Antibody changes at a helical site on a Xanthomonas regulator

The target was a transcriptional regulator from Xanthomonas, or possibly one domain of it. The site was a stretch of helices and loops near its N-terminus, and the binder was an antibody Fv.

Target sequence: MSLGARLKAERKRLRLTQIEMAEACGISRWAQLYFEKDINVPGGAYLLAAYAAGVDVMYVLLGQPSKIEPAALRLLTAFDRAPASTRESVLSLLGVAQQDGSR

Starting antibody: VH: EVQLVESGGGLVQPGGSLRLSCAASGYTPTVNAINWVRQAPGKGLEWVGDIFTRSSSINYNQNFKDRFTISRDKSKNTAYLQMNSLRAEDTAVYYCARVVIIIRERRLYYYWGQGTLVTVSS VL: DIQMTQSPSSLSASVGDRVTITCRASESVTTDGYSRLNWFQQKPGKAPKLLIYSGSTLQSGVPSRFSGSGSGTDFTLTISSLQPEDFATYYCHQYGDDSQAFGQGTKVEIK

Structure prediction before any mutation:
């Protein structure tokens, strides 16, 4: 998907029309349309406003969602609270190279 | 608290013109539009049009597009409804209403003025 | 533009009655599972008051006896137990991409 297509998907997820999205971001409806059609690339001021309105800007720019799934968040929280020996065992079970933080 | 005050109503002859004002006070965070809604005596509500406050997008009910113009003065936080070529059937109470959408909470609010009466009569 | 038709135009009911008002749109007002459909209450001499938005979401401060349902083109406002203060005219309202419309209204009179 293109940047514009991901931006359109995020607007629809937020239940906004193009006019409402433009209003939330302080731009004209036509500027919003041109971003969604990949005619123009949005600048930083727009992206900050879109982020404040609830757009996943990392997803729009890079195609990768910034939100951590609830199950993944529970796993990360449990891992962070676990003893070092447990963390090492989990990493070994998953086949993840372990890193010495003193390096 | 959001406050809206309509003004500019009154008696006008058919074919005449009148400009209504809607002063909005207070602050709202994300999606805001000022709506003009009218109600003829004993009749229902009729949407006239709106203006979005940051993007300046303007939309009209097609029945009024050729005679009514919506605008605003950002420096005065005031929206206007310019009505031209007025007819007897335009006699109504004219409301302004501010719609606010709080996107992250998926909440929608309406704030209405008290209305201003426009009478079109010989 | 989308036309909105309410039924009935008026009704009389007693305190405690269940009241149902229907609204039909000429085109779907539902996109991706959410509906751009409001219900307003208006008492004589007063500005309208938002009761229900998004088809079924109750506005803060509105009594729970009011509920909204439906999707697509057909929507219903229900008052589960009519109270004396519910004497009013009720309007459905759609707001879309660049136009809006109200239904013609339903006047609810208490016997």

All structures and binding outcomes here were predicted from models, and none was measured. Numbering runs sequentially along each chain, not by an antibody convention.

The site ran from target Lys12 to Arg29, with Ala53 alongside. At the start, heavy-chain CDR-H1 and CDR-H2 gathered around target Glu23, CDR-H3 reached Leu14 and Leu16, and light-chain CDR-L1 met Arg15 and Glu20. This design was the first baseline, the best so far against which a mutant was compared.

The first mutant combined heavy-chain R54K and S57R in CDR-H2. Arg54 had lain against target Glu23 and Gly26 and hydrogen-bonded to Glu23 and the Ala24 backbone, while Ser57 only grazed Ile19 and Arg29. The pair was predicted to weaken binding greatly. Lys54 kept Glu23 but lost Ala24 and Gly26, and Arg57 rested on Ile19. Lysine may be a poor substitute for the branched guanidinium, or positive charge may be unwelcome near target Arg29.

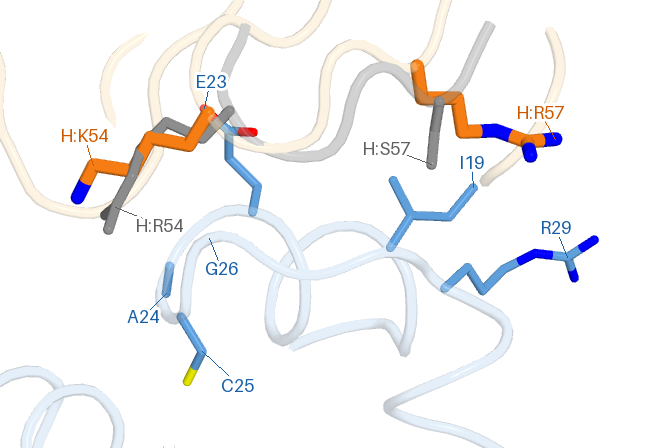
Heavy-chain R54K and S57R near target Ile19, Glu23, Ala24, Gly26 and Arg29, with old side chains gray, new ones orange and target residues blue. Throughout, dashed lines are the polar contacts of just the one model drawn; the text follows the consensus of the predictions, so the two can differ.

Heavy-chain V100E changed a CDR-H3 valine that had no steady contact with the target. The modelled interaction got weaker. Glu100 found no partner either, and heavy-chain Arg104 lost its hydrogen bond to the target Tyr51 backbone. The charge may have disturbed the loop, though the contacts offered no clear explanation.

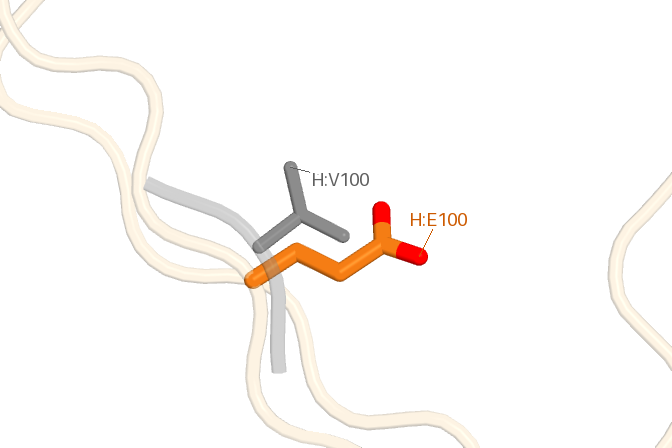
Heavy-chain V100E, with no target residue near enough to draw.

Heavy-chain N32S shortened a CDR-H1 residue that made a backbone hydrogen bond with target Glu23. Predicted binding was essentially unchanged, and Asn32 stayed. Ser32 only brushed Glu23, so that bond was probably dispensable.

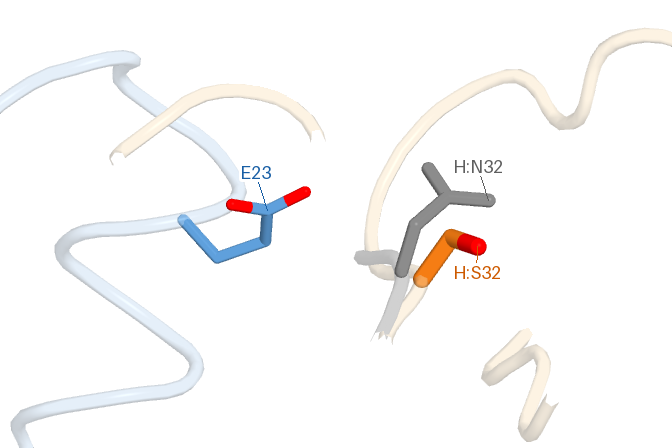
Heavy-chain N32S beside target Glu23.

Light-chain R36F replaced a CDR-L1 arginine that formed a salt bridge with target Glu20 and a hydrogen bond to the Arg15 backbone. This was computed to be unfavorable. Phe36 settled against Leu16 and Thr17 but made neither polar contact, suggesting that a ring was a poor exchange for a long, positive side chain here.

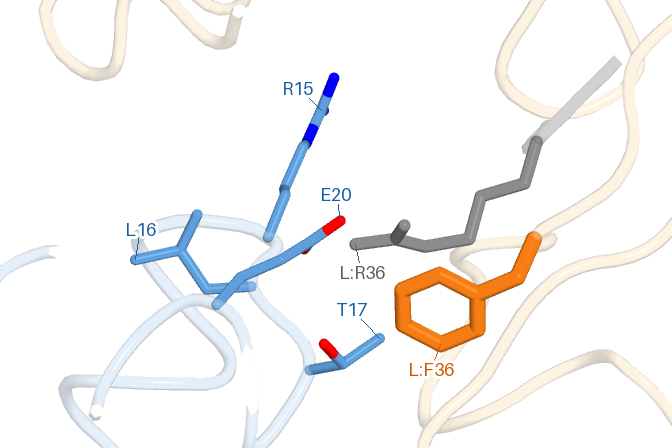
Light-chain R36F with target Arg15, Leu16, Thr17 and Glu20.

Heavy-chain F52D came with light-chain Y34H. Phe52 had covered target Ile19 and Glu23, and Tyr34 had leaned on Arg15. The mutant was far less likely to bind, by the model, and could not be placed reliably on the target. Removing a large ring and putting an acid beside Glu23 was a plausible cause, although the histidine may have contributed.

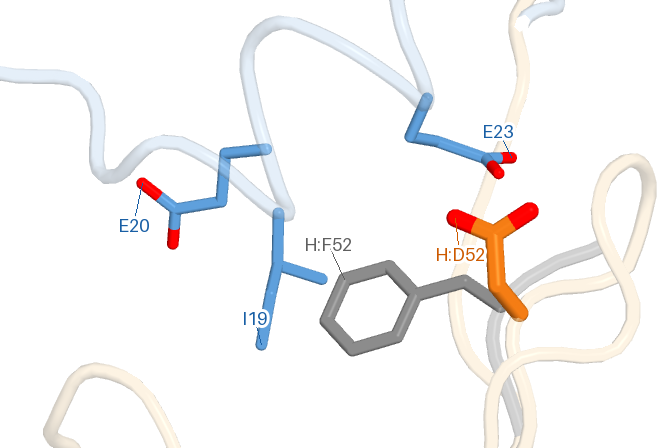
Heavy-chain F52D, overlaid on the baseline pose, with target Ile19, Glu20 and Glu23.

Another mutant paired heavy-chain R54L with light-chain D98W. Arg54 engaged target Glu23, Ala24 and Gly26, whereas Asp98 in CDR-L3 hardly reached Ile19. The modelled interaction got much weaker, and no dependable binding geometry emerged. Both replacements of Arg54 had now fared badly, hinting that its reach and hydrogen bonding mattered, but each had a companion change that could be responsible.

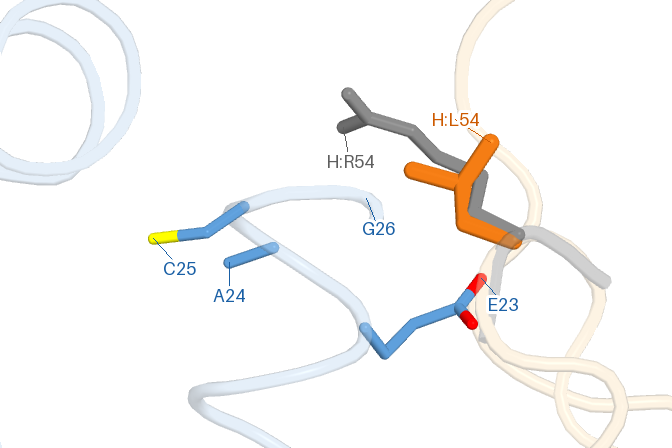
Heavy-chain R54L, superimposed on the baseline pose, with target Glu23 through Gly26.

Heavy-chain F52W was combined with light-chain D32Y. Phe52 sat on target Ile19 and Glu23, and Asp32 lay at the edge of Lys12. Together they were predicted to weaken binding. Trp52 added Glu20 to its contacts and Tyr32 lay against Lys12, but heavy-chain Arg106 lost its bond to the target Arg13 backbone. Giving up an acid near the target's basic patch may have cost something, though this mutant could not separate the two changes.

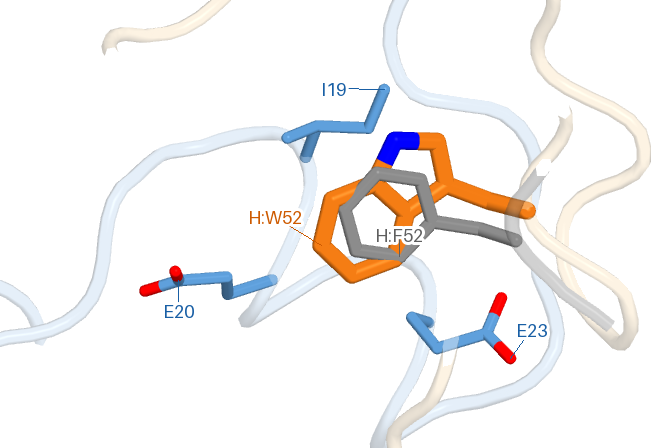
Heavy-chain F52W with target Ile19, Glu20 and Glu23.

Heavy-chain R106W altered a CDR-H3 arginine that hydrogen-bonded to the target Arg13 backbone and lay against Arg15 despite their like charges. The change was computed to be unfavorable. Trp106 contacted Leu14 and Arg15 and bonded to the Leu14 backbone instead, while heavy-chain Arg104 let go of target Tyr51. Relieving the repulsion apparently did not make up for the arginine's flexible reach.

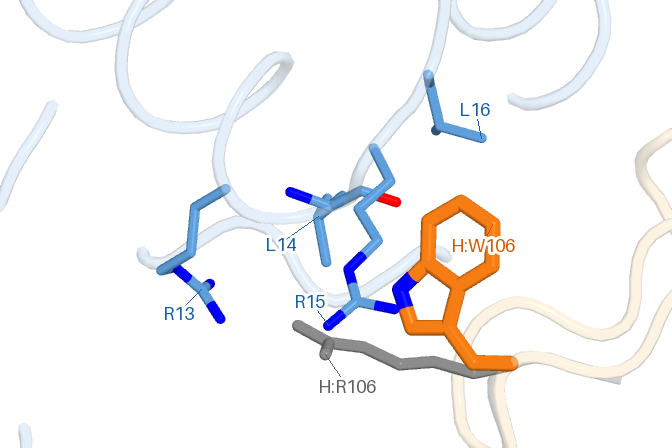
Heavy-chain R106W against target Arg13 through Leu16.

Heavy-chain L108R changed a CDR-H3 leucine with no lasting target contact. The modelled interaction got stronger, and this mutant became the baseline. Arg108 formed a salt bridge with target Glu20, the likely source of the gain, since an idle position now supplied a complementary charge. Nearby, light-chain Tyr95 came to rest on target Thr17, and light-chain Thr31 on Lys12.

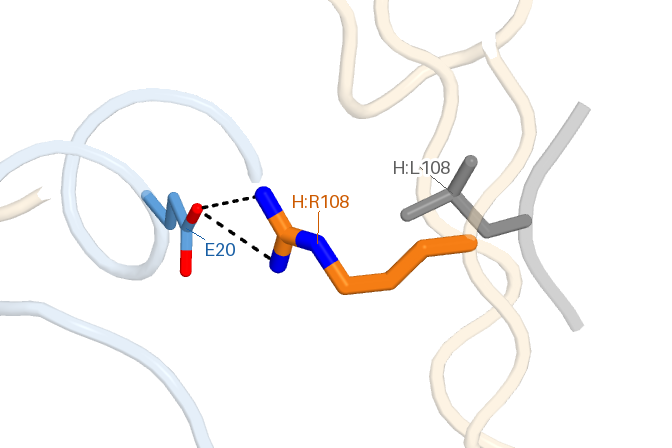
Heavy-chain L108R with target Glu20.

Light-chain Y95L then replaced that CDR-L3 tyrosine on target Thr17. By the model, the mutant was less likely to bind. Leu95 left Thr17 and only skimmed Glu20, and a new bond from heavy-chain Arg108 to the target Arg15 backbone did not compensate. The ring probably filled this space better.

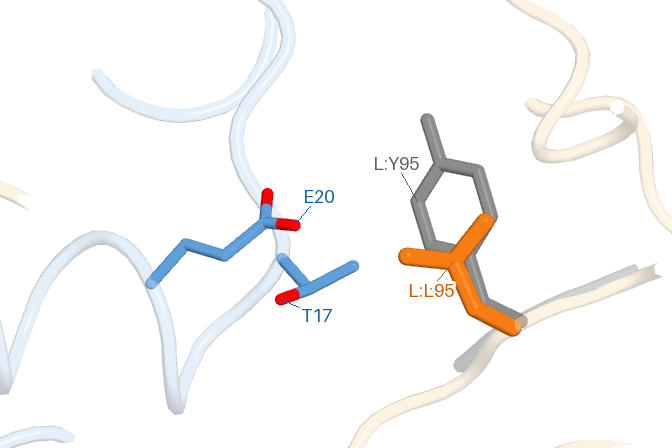
Light-chain Y95L near target Thr17 and Glu20.

Heavy-chain I101A trimmed a CDR-H3 isoleucine that pressed against target Glu20. This was predicted to weaken binding sharply. Ala101 made no steady contact, and no other contact was lost. The isoleucine probably provided close packing over the aliphatic part of the glutamate, which a methyl group could not reach.

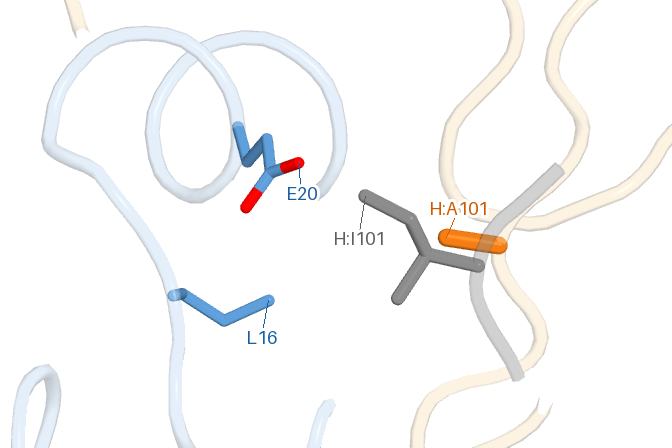
Heavy-chain I101A with target Leu16 and Glu20.

Heavy-chain N32Y and S55Y came together. In this baseline Asn32 scarcely met target Glu23, while Ser55 touched Ala22 and made both side-chain and backbone hydrogen bonds with Glu23. The double change was computed to be unfavorable. Tyr32 remained marginal, and Tyr55 kept only the backbone bond as it extended over Gly26, Ile27 and Ser28. The rim around Glu23 may suit smaller residues, but neither change was tested alone.

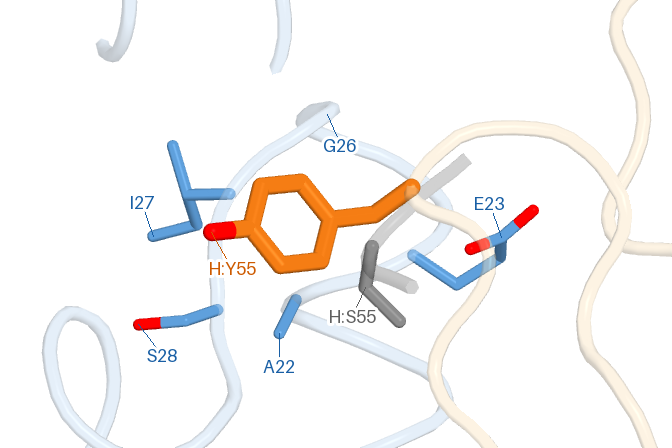
Heavy-chain S55Y with target Ala22, Glu23 and Gly26 through Ser28.

Heavy-chain T30I changed a CDR-H1 threonine resting on target Ala24. The modelled interaction stayed about level, and the baseline was kept. Ile30 made the same contact, suggesting that either branched side chain would do.

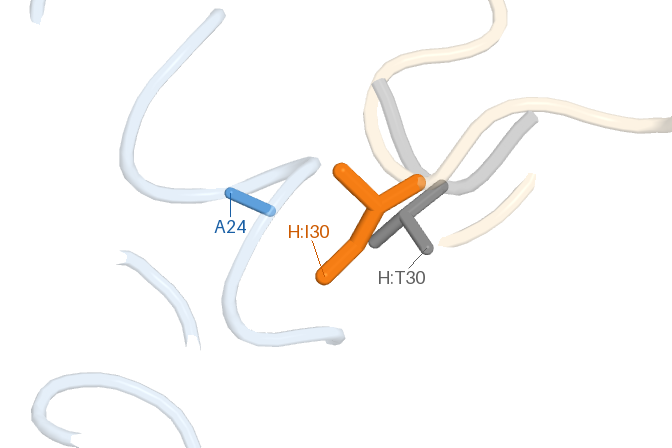
Heavy-chain T30I beside target Ala24.

Heavy-chain I103M replaced the CDR-H3 isoleucine lying on target Leu14, Leu16 and Ala53. It made no appreciable difference to predicted binding and was not carried forward. Met103 traded Leu14 for Ala24 and kept the other two, so this nonpolar patch seemed to accept either shape.

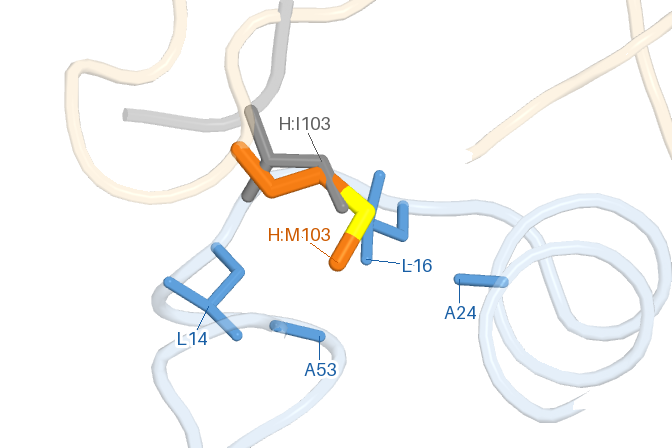
Heavy-chain I103M among target Leu14, Leu16, Ala24 and Ala53.

Heavy-chain F52W was next made alone, at the phenylalanine covering target Ile19 and Glu23. It was predicted to strengthen binding and joined L108R in the baseline. Trp52 spanned Ile19, Glu20 and Glu23, and heavy-chain Arg54 gained a bond to the Glu23 backbone. The broader ring probably covered the helix more fully. This cast suspicion on light-chain D32Y in the earlier pair, although that mutant also lacked Arg108.

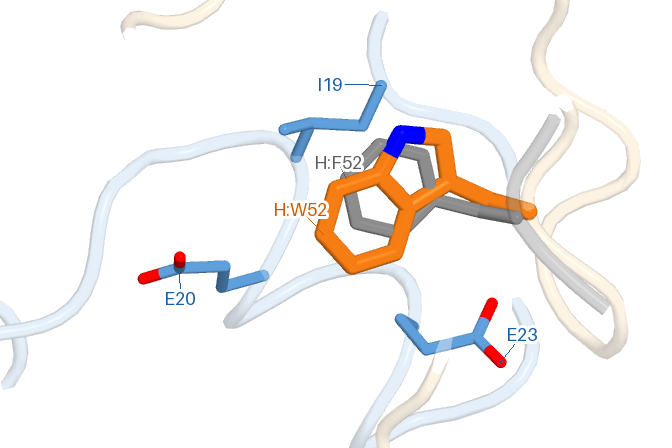
Heavy-chain F52W against target Ile19, Glu20 and Glu23.

Light-chain R36H revisited an arginine that by now made only glancing contact with target Thr17. The modelled interaction got weaker. His36 sat more firmly on Thr17 and light-chain Asp32 gained a salt bridge with target Lys12, so the contacts did not explain the loss. With both phenylalanine and histidine disfavored, the arginine may have helped through its general charge near Glu20, even without a direct salt bridge.

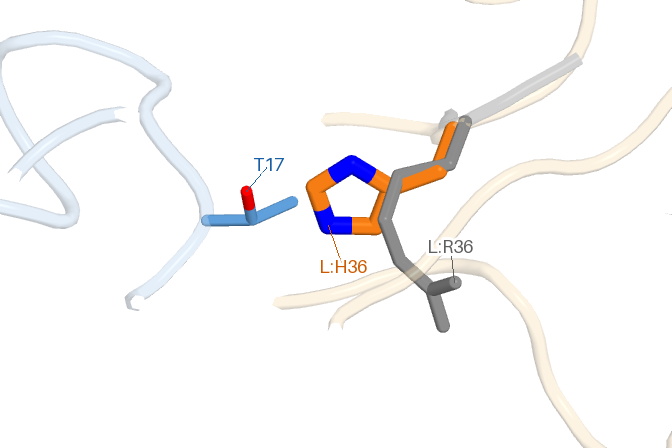
Light-chain R36H beside target Thr17.

Heavy-chain S57D was paired with heavy-chain V99Y. Ser57 touched target Ile19, and Val99 in CDR-H3 had no steady contact. This mutant was more likely to bind, by the model, and both changes entered the baseline. Asp57 contacted Ile19, Ser28 and Arg29 and hydrogen-bonded to the Arg29 backbone, while Tyr99 lay against Glu20 and hydrogen-bonded to it. Heavy-chain Ser55 lost its side-chain bond to target Glu23, and light-chain Tyr95 left Thr17. An acid near Arg29 and a hydroxyl at Glu20 both made chemical sense, but the credit could not be divided.

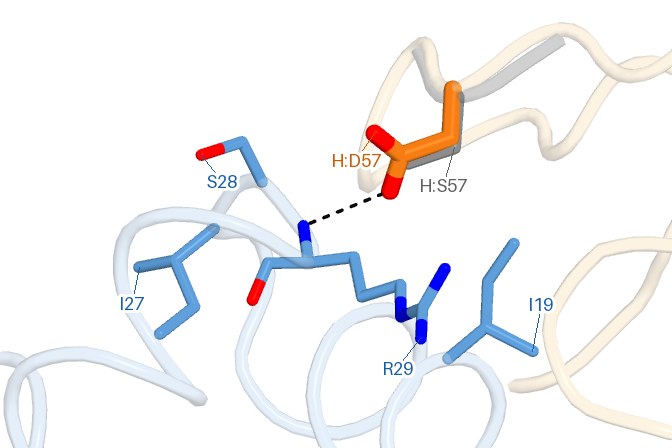
Heavy-chain S57D with target Ile19, Ile27, Ser28 and Arg29.

Heavy-chain W52V put a small branched residue in place of the tryptophan across target Ile19, Glu20 and Glu23. It was computed to be strongly unfavorable, and the model found no convincing arrangement of the complex. Because valine is still hydrophobic, the position seemed to need a broad ring, consistent with the aspartate and tryptophan results.

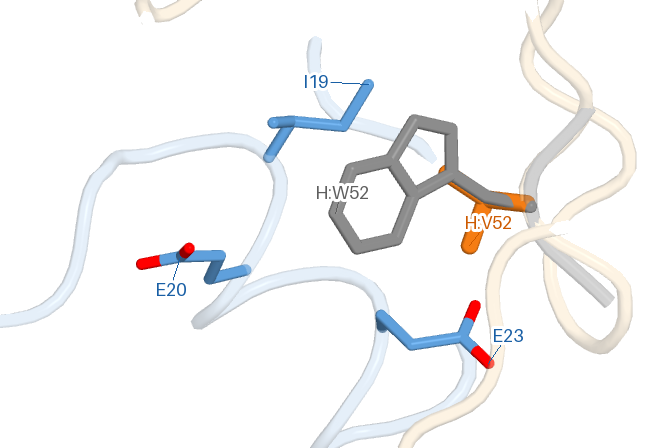
Heavy-chain W52V, laid onto the baseline pose, with target Ile19, Glu20 and Glu23.

The best design overall carried heavy-chain F52W, S57D, V99Y and L108R, with the light chain unchanged. It was predicted to bind far more strongly than the starting antibody, with a confidently modelled interface. In that model light-chain Asp97 and Asp98 also formed salt bridges with target Arg29.

Final antibody: VH: EVQLVESGGGLVQPGGSLRLSCAASGYTPTVNAINWVRQAPGKGLEWVGDIWTRSSDINYNQNFKDRFTISRDKSKNTAYLQMNSLRAEDTAVYYCARYVIIIRERRRYYYWGQGTLVTVSS VL: DIQMTQSPSSLSASVGDRVTITCRASESVTTDGYSRLNWFQQKPGKAPKLLIYSGSTLQSGVPSRFSGSGSGTDFTLTISSLQPEDFATYYCHQYGDDSQAFGQGTKVEIK

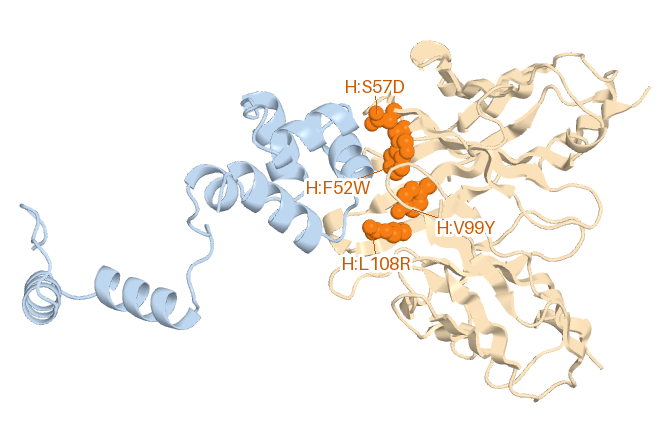
The whole final complex, with the target pale blue, the binder pale orange and side chains that differ from the start as orange spheres.

The predictions favored a binder built around target Ile19, Glu20 and Glu23. That face called for a large aromatic at heavy-chain 52, preferably tryptophan, with isoleucine at heavy-chain 101 against Glu20 and arginine at heavy-chain 108 pairing with its charge. Heavy-chain Tyr99 at Glu20 and Asp57 near Arg29 were favored as a pair. Heavy-chain 53 to 55 supplied hydrogen bonds around Glu23, with Arg54 probably worth keeping, and the Leu14 and Leu16 patch accepted isoleucine or methionine at heavy-chain 103.

The changes the predictions most clearly disfavored were shrinking heavy-chain 52 or 101. They also argued against an acid at heavy-chain 100, leucine for light-chain Tyr95, and rings in place of heavy-chain Arg106 or light-chain Arg36, even where those rings made new contacts.